Biochemist: What surface of the target does the binder cover?

Structural biologist: A patch of helices, strands and loops on a bacterial HTH hxlR-type domain-containing protein, where charged side chains lie among histidines and hydrophobic groups. Every structure and every effect on binding here is a computational prediction, not a measurement.

Biochemist: The target sequence is: MTEEVALQIKELILHVQDTLYVIGGKWRLPIIIAIKHGNHRFKDIKDFVPKITNRVLSAELKALEANKLITRKVHDTSPILVEYRITEYALSVKEVANAMGDWGRNHRKKLKDKGD

The starting design, a 67-residue minibinder, is: MTEAESKARYRAWYQGQAGGLEPESARFSIAYLERQLREPLPPERRRDYRYRIEVLRELLEELEAAQ

The predicted pose of the binder on its target:
């Protein structure tokens, strides 16, 4: 095994860790998907992503905004309207989300085939 | 908010989203909302979903006509 291959493995680990830091967890990719498909208000996002709580959704939206994957716009209306949008940067996450979905589908099928 | 105001806001949102509205995404969203309308919903939610569907259909026609 060459030093070059060992460096490549180390770099892969670092980049995977960067990815998980930004879009990892149970909720972030589902939230991005929800917003991309037109669920741009808090209540709409919550309804589209089953089982997420208000507290968790609020925290995850703040994290996604901090990582520049979404923007938040406050309209000065009565009552105040808050809208979320995906950013151009978030468009690059689509292929990752698709790959994760494919793997998850196959994993679930494997568990069902072997389940007691 | 009136019907016209609600539809105008949805239209502006879909047209302003990064990457724009893609026909496949519009079709998915219409199907999702139509499925939701098959279940019991509060009257205001039912009305809101119908407005979203109407806007999405109009935008889809515009996108297909521009090809």
């Amino acid at each position: 095994m060459t030093e070059e291959v060992a460096l490549q493995i180390k770099e892969l680990i670092l980049h995977v860790q960067d990815t998980l830091y930004v879009i990892g967890g149970k909720w972030r990719l589902p939230i991005i998907i929800a917003i991309k498909h037109g669920n741009h208000r808090f209540k709409d996002i919550k309804d589209f992503v089953p089982k997420i709580t208000n507290r968790v959704l609020s925290a995850e939206l703040k994290a996604l905004e901090a990582n520049k994957l979404i923007t938040r716009k406050v309209h000065d209306t009565s009552p105040i309207l808050v809208e979320y949008r995906i950013t151009e940067y978030a468009l690059s996450v689509k292929e990752v989300a698709n790959a994760m979905g494919d793997w998850g589908r196959n994993h679930r099928k494997k568990l069902k085939d072997k389940g007691d | 908010m009136t019907e016209a105001e609600s539809k105008a806001r949805y239209r502006a949102w879909y047209q302003g989203q990064a990457g724009g509205l893609e026909p496949e995404s519009a079709r998915f969203s219409i199907a999702y909302l139509e499925r939701q309308l098959r279940e019991p919903l509060p009257p205001e939610r039912r009305r809101d979903y119908r407005y979203r569907i109407e806007v999405l259909r109009e935008l889809l026609e515009e996108l297909e006509a521009a090809q």

What comes of the first trial, p.Trp13Leu with p.Glu58Gln?

Structural biologist: Predicted binding is much weaker. Trp13, in the binder's first helix, rests against the target's Ile35, Gly38, His40, Glu83 and Arg85. It also hydrogen-bonds to the target's Tyr84 backbone and, through its own backbone, to Arg85. Binder Glu58, in the third helix, has no stable contact. The variant cannot be placed reliably, and although Trp13 is the likelier cause, this pair cannot establish that.

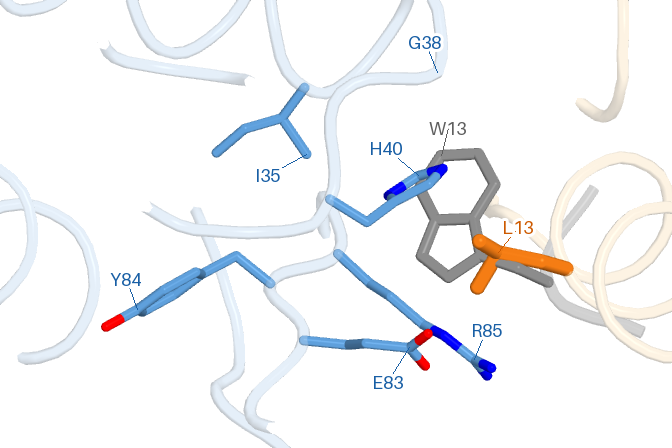
The p.Trp13Leu site, with the old side chain gray, the new one orange and target residues, including His40 and Arg85, blue. Dashes in these pictures mark polar contacts in a single prediction; the text goes by what most predictions agree on, which may be fewer bonds.

Biochemist: How about p.Ala12Glu with p.Gly16Asp?

Structural biologist: They weaken predicted binding. Both original residues sit in the first helix and only graze the target's Arg85. Acids might seem suitable beside an arginine, but no dependable binding mode emerges, and neither substitution can be singled out.

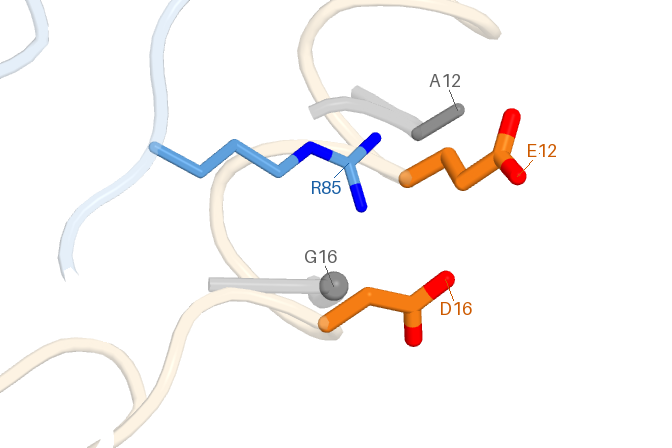
The substitutions p.Ala12Glu and p.Gly16Asp with target Arg85.

Biochemist: What does p.Arg9Leu do?

Structural biologist: It makes predicted binding far weaker. Binder Arg9, in the first helix, leans on target Leu81 and lies near the like-charged target Arg41. Leucine should remove that repulsion, yet the variant's position becomes uncertain. Arginine's reach or polarity may matter more.

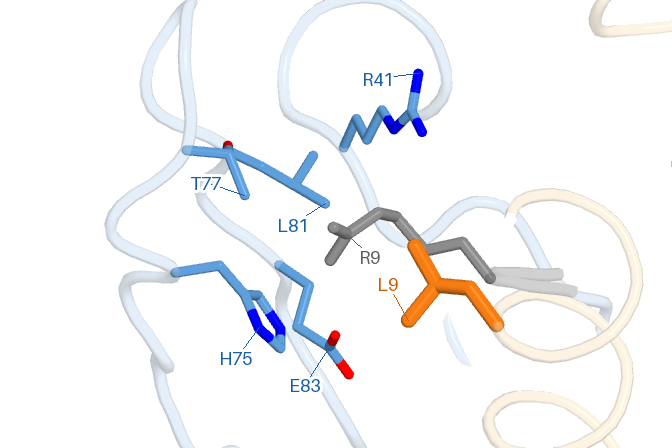
The p.Arg9Leu site with target residues including Arg41 and Leu81.

Biochemist: And p.Arg45Met, in the third helix?

Structural biologist: Binding is predicted to be much weaker. Binder Arg45 lies against the target's Lys43, despite their shared charge, and forms a salt bridge with its Asp47. Methionine is long but cannot pair with an acid, which may be why no convincing complex appears.

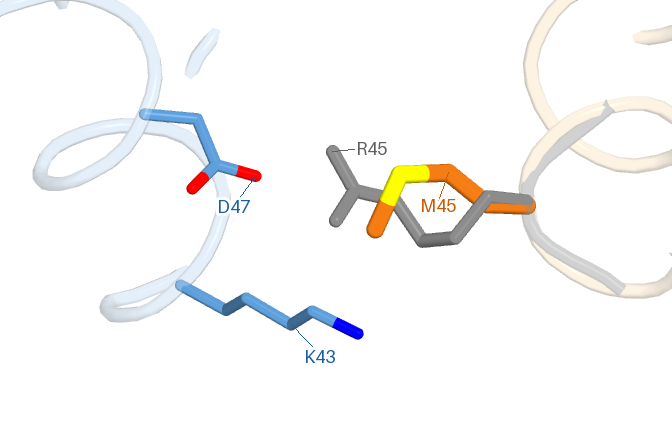
The p.Arg45Met variant overlaid on the earlier pose, with target Lys43 and Asp47.

Biochemist: What happens with p.Trp13Leu alone?

Structural biologist: Predicted binding is again far weaker, with no reliable placement, so this substitution is damaging even without p.Glu58Gln. Leucine is hydrophobic, but presumably cannot replace the indole's broad face or its hydrogen-bond donor.

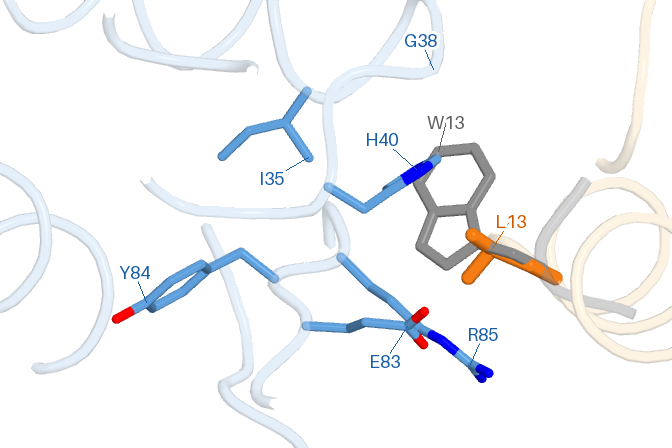
The p.Trp13Leu site with target residues including Ile35, His40 and Tyr84.

Biochemist: How does p.Ala18Val fare?

Structural biologist: The prediction is weaker binding. Ala18, in the loop after the binder's first helix, nestles among the target's Ile86, Thr87, Glu88 and Leu91. A branched side chain may fit poorly there, though the variant's arrangement is too uncertain to show it.

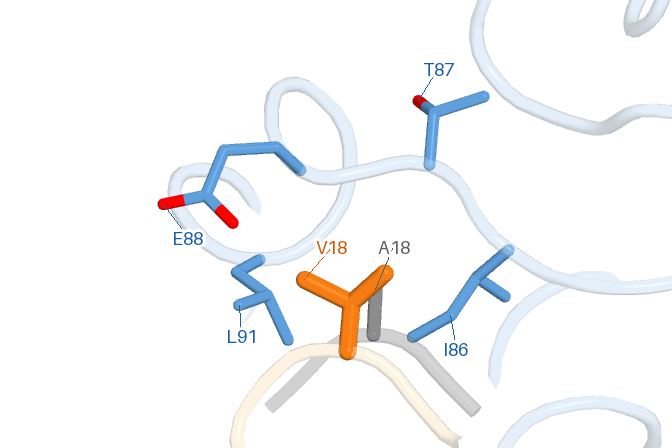
The p.Ala18Val site with target Ile86, Thr87, Glu88 and Leu91.

Biochemist: What about p.Trp13Asp?

Structural biologist: Modelled binding is much weaker, and the binder has no clear position. Aspartate gives up the ring's packing and could put negative charge near target Glu83, which target Arg85 apparently does not offset.

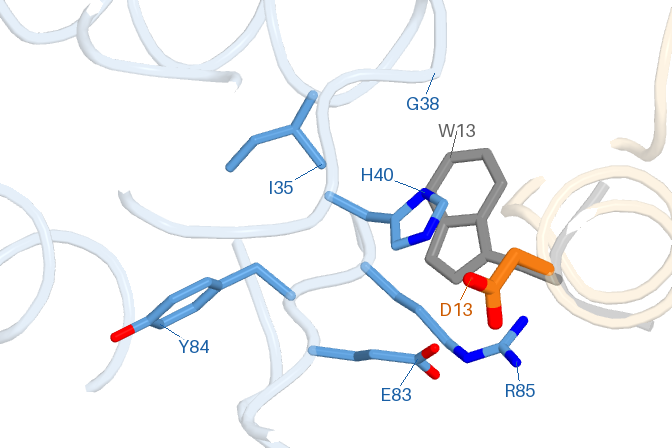
The p.Trp13Asp variant overlaid on the earlier pose, with target residues including Glu83 and Arg85.

Biochemist: And p.Trp13Leu together with p.Gln17Leu?

Structural biologist: That pair gives far weaker predicted binding, so the starting design remains the current lead. The binder's loop residue Gln17 touches target Lys36 and Ile86 and hydrogen-bonds to the Lys36 backbone, a bond leucine's side chain cannot make. No trustworthy complex results, but p.Trp13Leu does that alone, so the effect of p.Gln17Leu is unresolved.

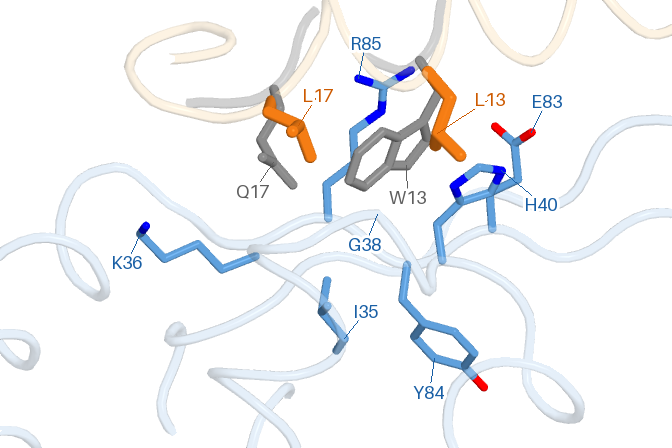
The p.Trp13Leu and p.Gln17Leu variant overlaid on the earlier pose, with target residues including Lys36 and His40.

Biochemist: What does p.Trp13Gly give?

Structural biologist: Much stronger predicted binding, and it becomes the current lead. Gly13 merely brushes the target's His40 and Arg85, surrendering tryptophan's extensive packing. However, binder Gln17 gains hydrogen bonds to target His40 and the Ile35 backbone, while binder Tyr10 moves its packing from target His40 to Arg41. My inference is that removing the side chain lets these neighbours settle against the target, whereas leucine and aspartate lose the ring's contacts without freeing enough room.

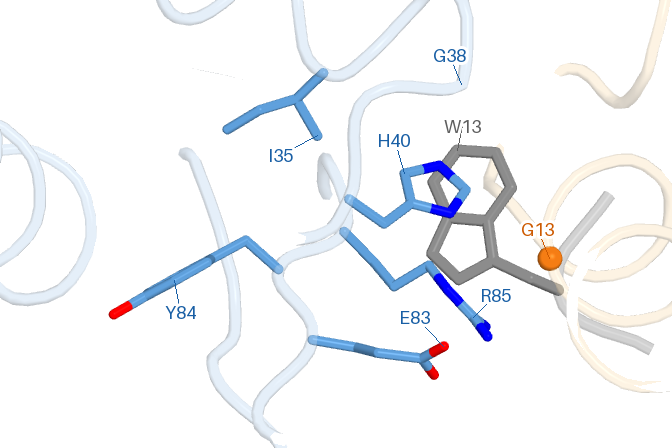
The p.Trp13Gly site with target residues including Ile35, His40 and Arg85.

Biochemist: On that background, what does p.Ala18Gly do?

Structural biologist: Predicted binding becomes far weaker, without a well-defined complex. Glycine removes the methyl group that meets the target's Ile86, Thr87, Glu88 and Leu91, and may loosen the loop. Together with the valine trial, this suggests an alanine-sized niche.

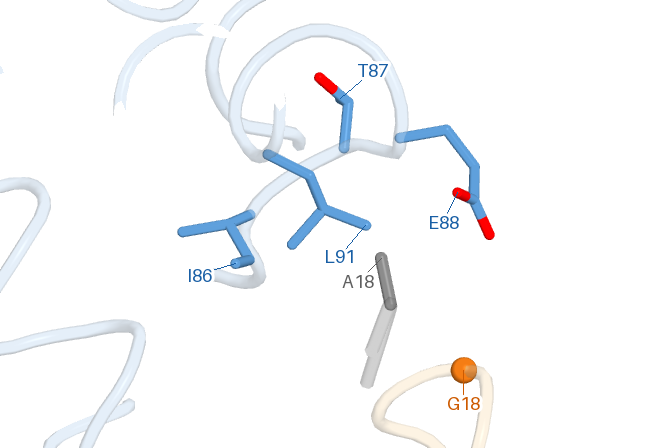
The p.Ala18Gly variant overlaid on the earlier pose, with target Ile86, Thr87, Glu88 and Leu91.

Biochemist: How about p.Ala12Phe with p.Arg45Gln?

Structural biologist: Computed binding is much weaker. In the current lead, Ala12 has no persistent contact, while Arg45 forms salt bridges with target Asp44 and Asp47, rests on target Lys43 and hydrogen-bonds to its backbone. The variant cannot be positioned with confidence. Losing the positive charge would fit the methionine trial, but the added phenylalanine could contribute too.

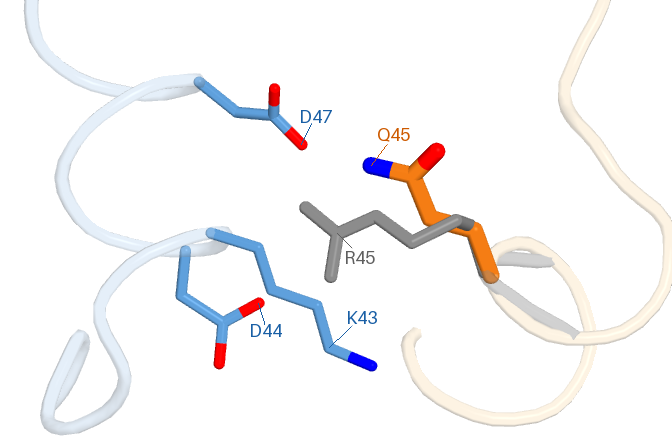
The variant carrying p.Arg45Gln overlaid on the earlier pose, with target Lys43, Asp44 and Asp47.

Biochemist: And p.Tyr10Phe with p.Gln36Arg?

Structural biologist: Predicted binding is stronger, and both join Gly13 in the current lead. Phe10 keeps tyrosine's contact with target Arg41, so that packing needs no hydroxyl. In the second helix, Gln36 has no steady partner, whereas Arg36 forms a salt bridge with target Asp47. Binder Tyr32 also gains a hydrogen bond to that aspartate, and binder Asp48 a salt bridge with target Arg41. Better charge pairing is a plausible reason, but neither substitution is tried alone.

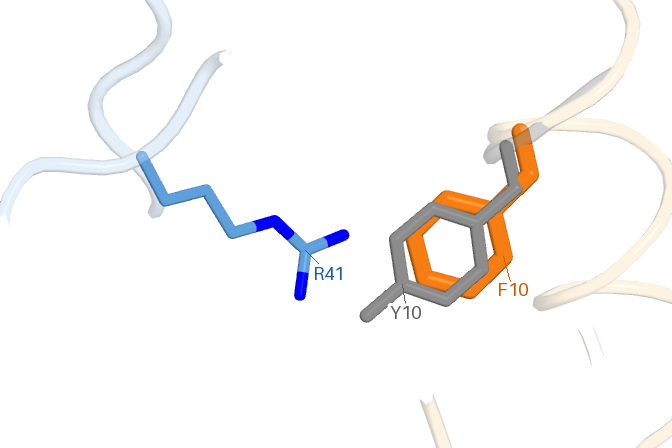
The p.Tyr10Phe site with target Arg41.

Biochemist: What is the effect of p.Arg9Ile?

Structural biologist: Binding is expected to be weaker. Ile9 retains arginine's contact with target Leu81, and binder Met1 gains one with target Thr77, so the contacts do not explain the loss. As with leucine, a shorter, purely hydrophobic side chain serves less well.

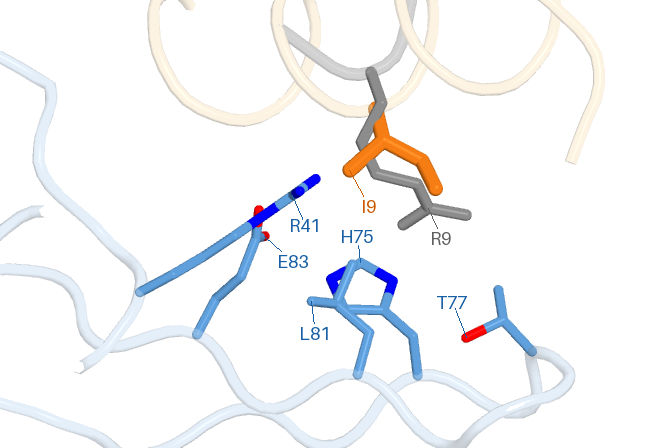
The p.Arg9Ile site with target residues including Thr77 and Leu81.

Biochemist: What about p.Tyr14Asp?

Structural biologist: It leaves predicted binding far weaker. Tyr14, in the binder's first helix, lies against target Gly38, where the absence of a side chain lets a ring approach the backbone. A small, charged aspartate probably covers that spot poorly, though there is no reliable structure to check.

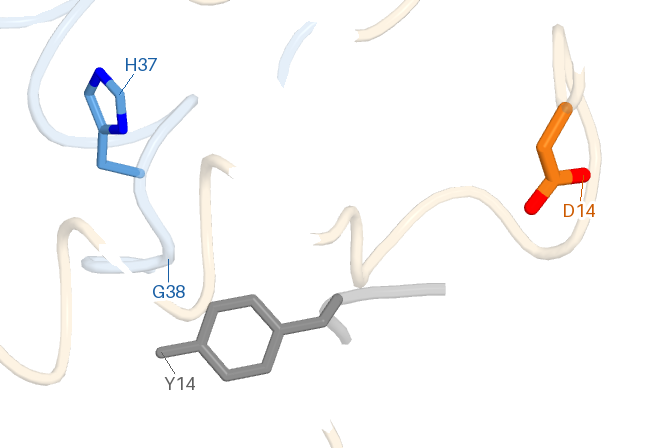
The p.Tyr14Asp variant overlaid on the earlier pose, with target His37 and Gly38.

Biochemist: How do p.Ala18His and p.Arg36Tyr fare together?

Structural biologist: Predicted binding is much weaker, and the binder shifts. Its His18 still touches target Ile86 and hydrogen-bonds to Glu88, but lacks alanine's contacts with Thr87 and Leu91. Its Tyr36 rests on target Pro50, and the salt bridge to Asp47 is gone. Binder Arg9 leaves target Leu81 to lie against Arg41 and pair with Asp44, and the binder's Gly16 backbone hydrogen-bonds to target Arg85. Meanwhile, binder Phe10 and Tyr14 lose target Arg41 and Gly38, respectively. The new contacts apparently fail to compensate, and either substitution could be responsible.

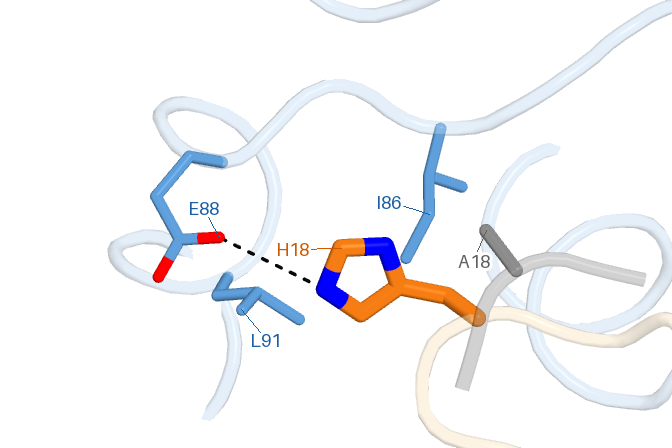
The p.Ala18His site, with the old binder overlaid on the new pose beside target Ile86, Glu88 and Leu91.

Biochemist: And p.Pro23Ile?

Structural biologist: Modelled binding comes out far weaker. Neither residue at this position, early in the second helix, makes a lasting target contact. Elsewhere, binder Glu22 gains a salt bridge with target Lys36, but binder Gln17 loses hydrogen bonds to the target's Ile35 and Ile86 backbones, and binder Tyr32 loses its bond to target Asp47. Proline's rigidity may help position the preceding loop and the helix.

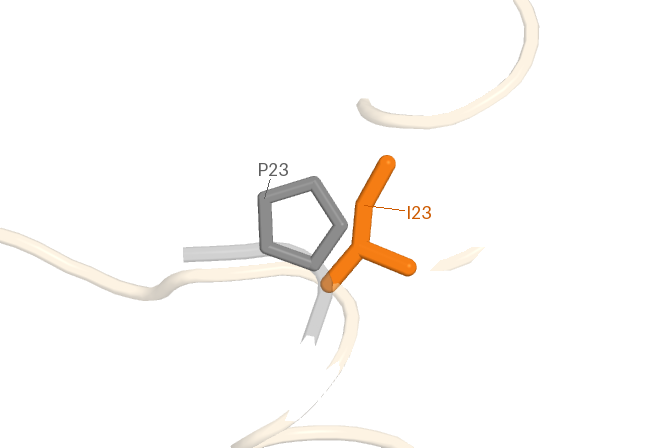
The p.Pro23Ile site, with no target residue near enough to draw.

Biochemist: Which design is best overall?

Structural biologist: The one carrying p.Tyr10Phe, p.Trp13Gly and p.Gln36Arg. Its interface is confidently modelled, and its predicted binding is much stronger than the starting design's. Its sequence is: MTEAESKARFRAGYQGQAGGLEPESARFSIAYLERRLREPLPPERRRDYRYRIEVLRELLEELEAAQ

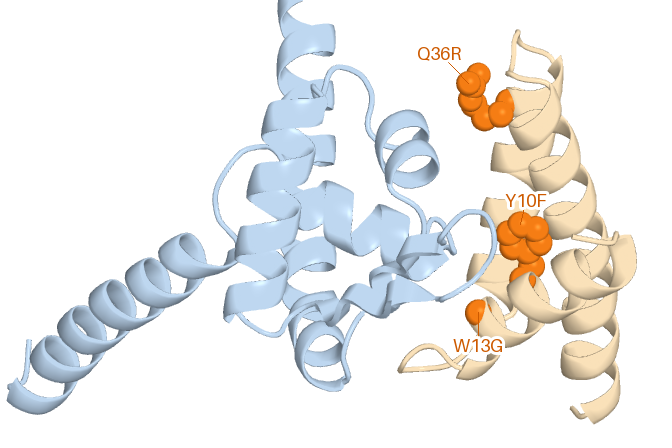
The whole final complex, with the target pale blue, the binder pale orange and side chains that differ from the start as orange spheres.

Biochemist: So what does this target want from a binder?

Structural biologist: The predictions favor glycine at binder position 13, alanine at 18 against the target's Ile86 and Leu91, and glutamine at 17 bonding to the target's His40 and backbone. Aromatic rings at 10 and 14 cover target Arg41 and Gly38, while those at 28 and 32, never varied, meet target Phe48. Arginines at 36 and 45 suit the target's acidic Asp44 and Asp47 patch, and arginine at 9 is preferred beside target Leu81.

They argue against leucine or aspartate at 13, glycine or valine at 18, leucine or isoleucine at 9, aspartate at 14 and losing the charge at 45. They also favor keeping the binder's Pro23, which seems to support the interface from outside it.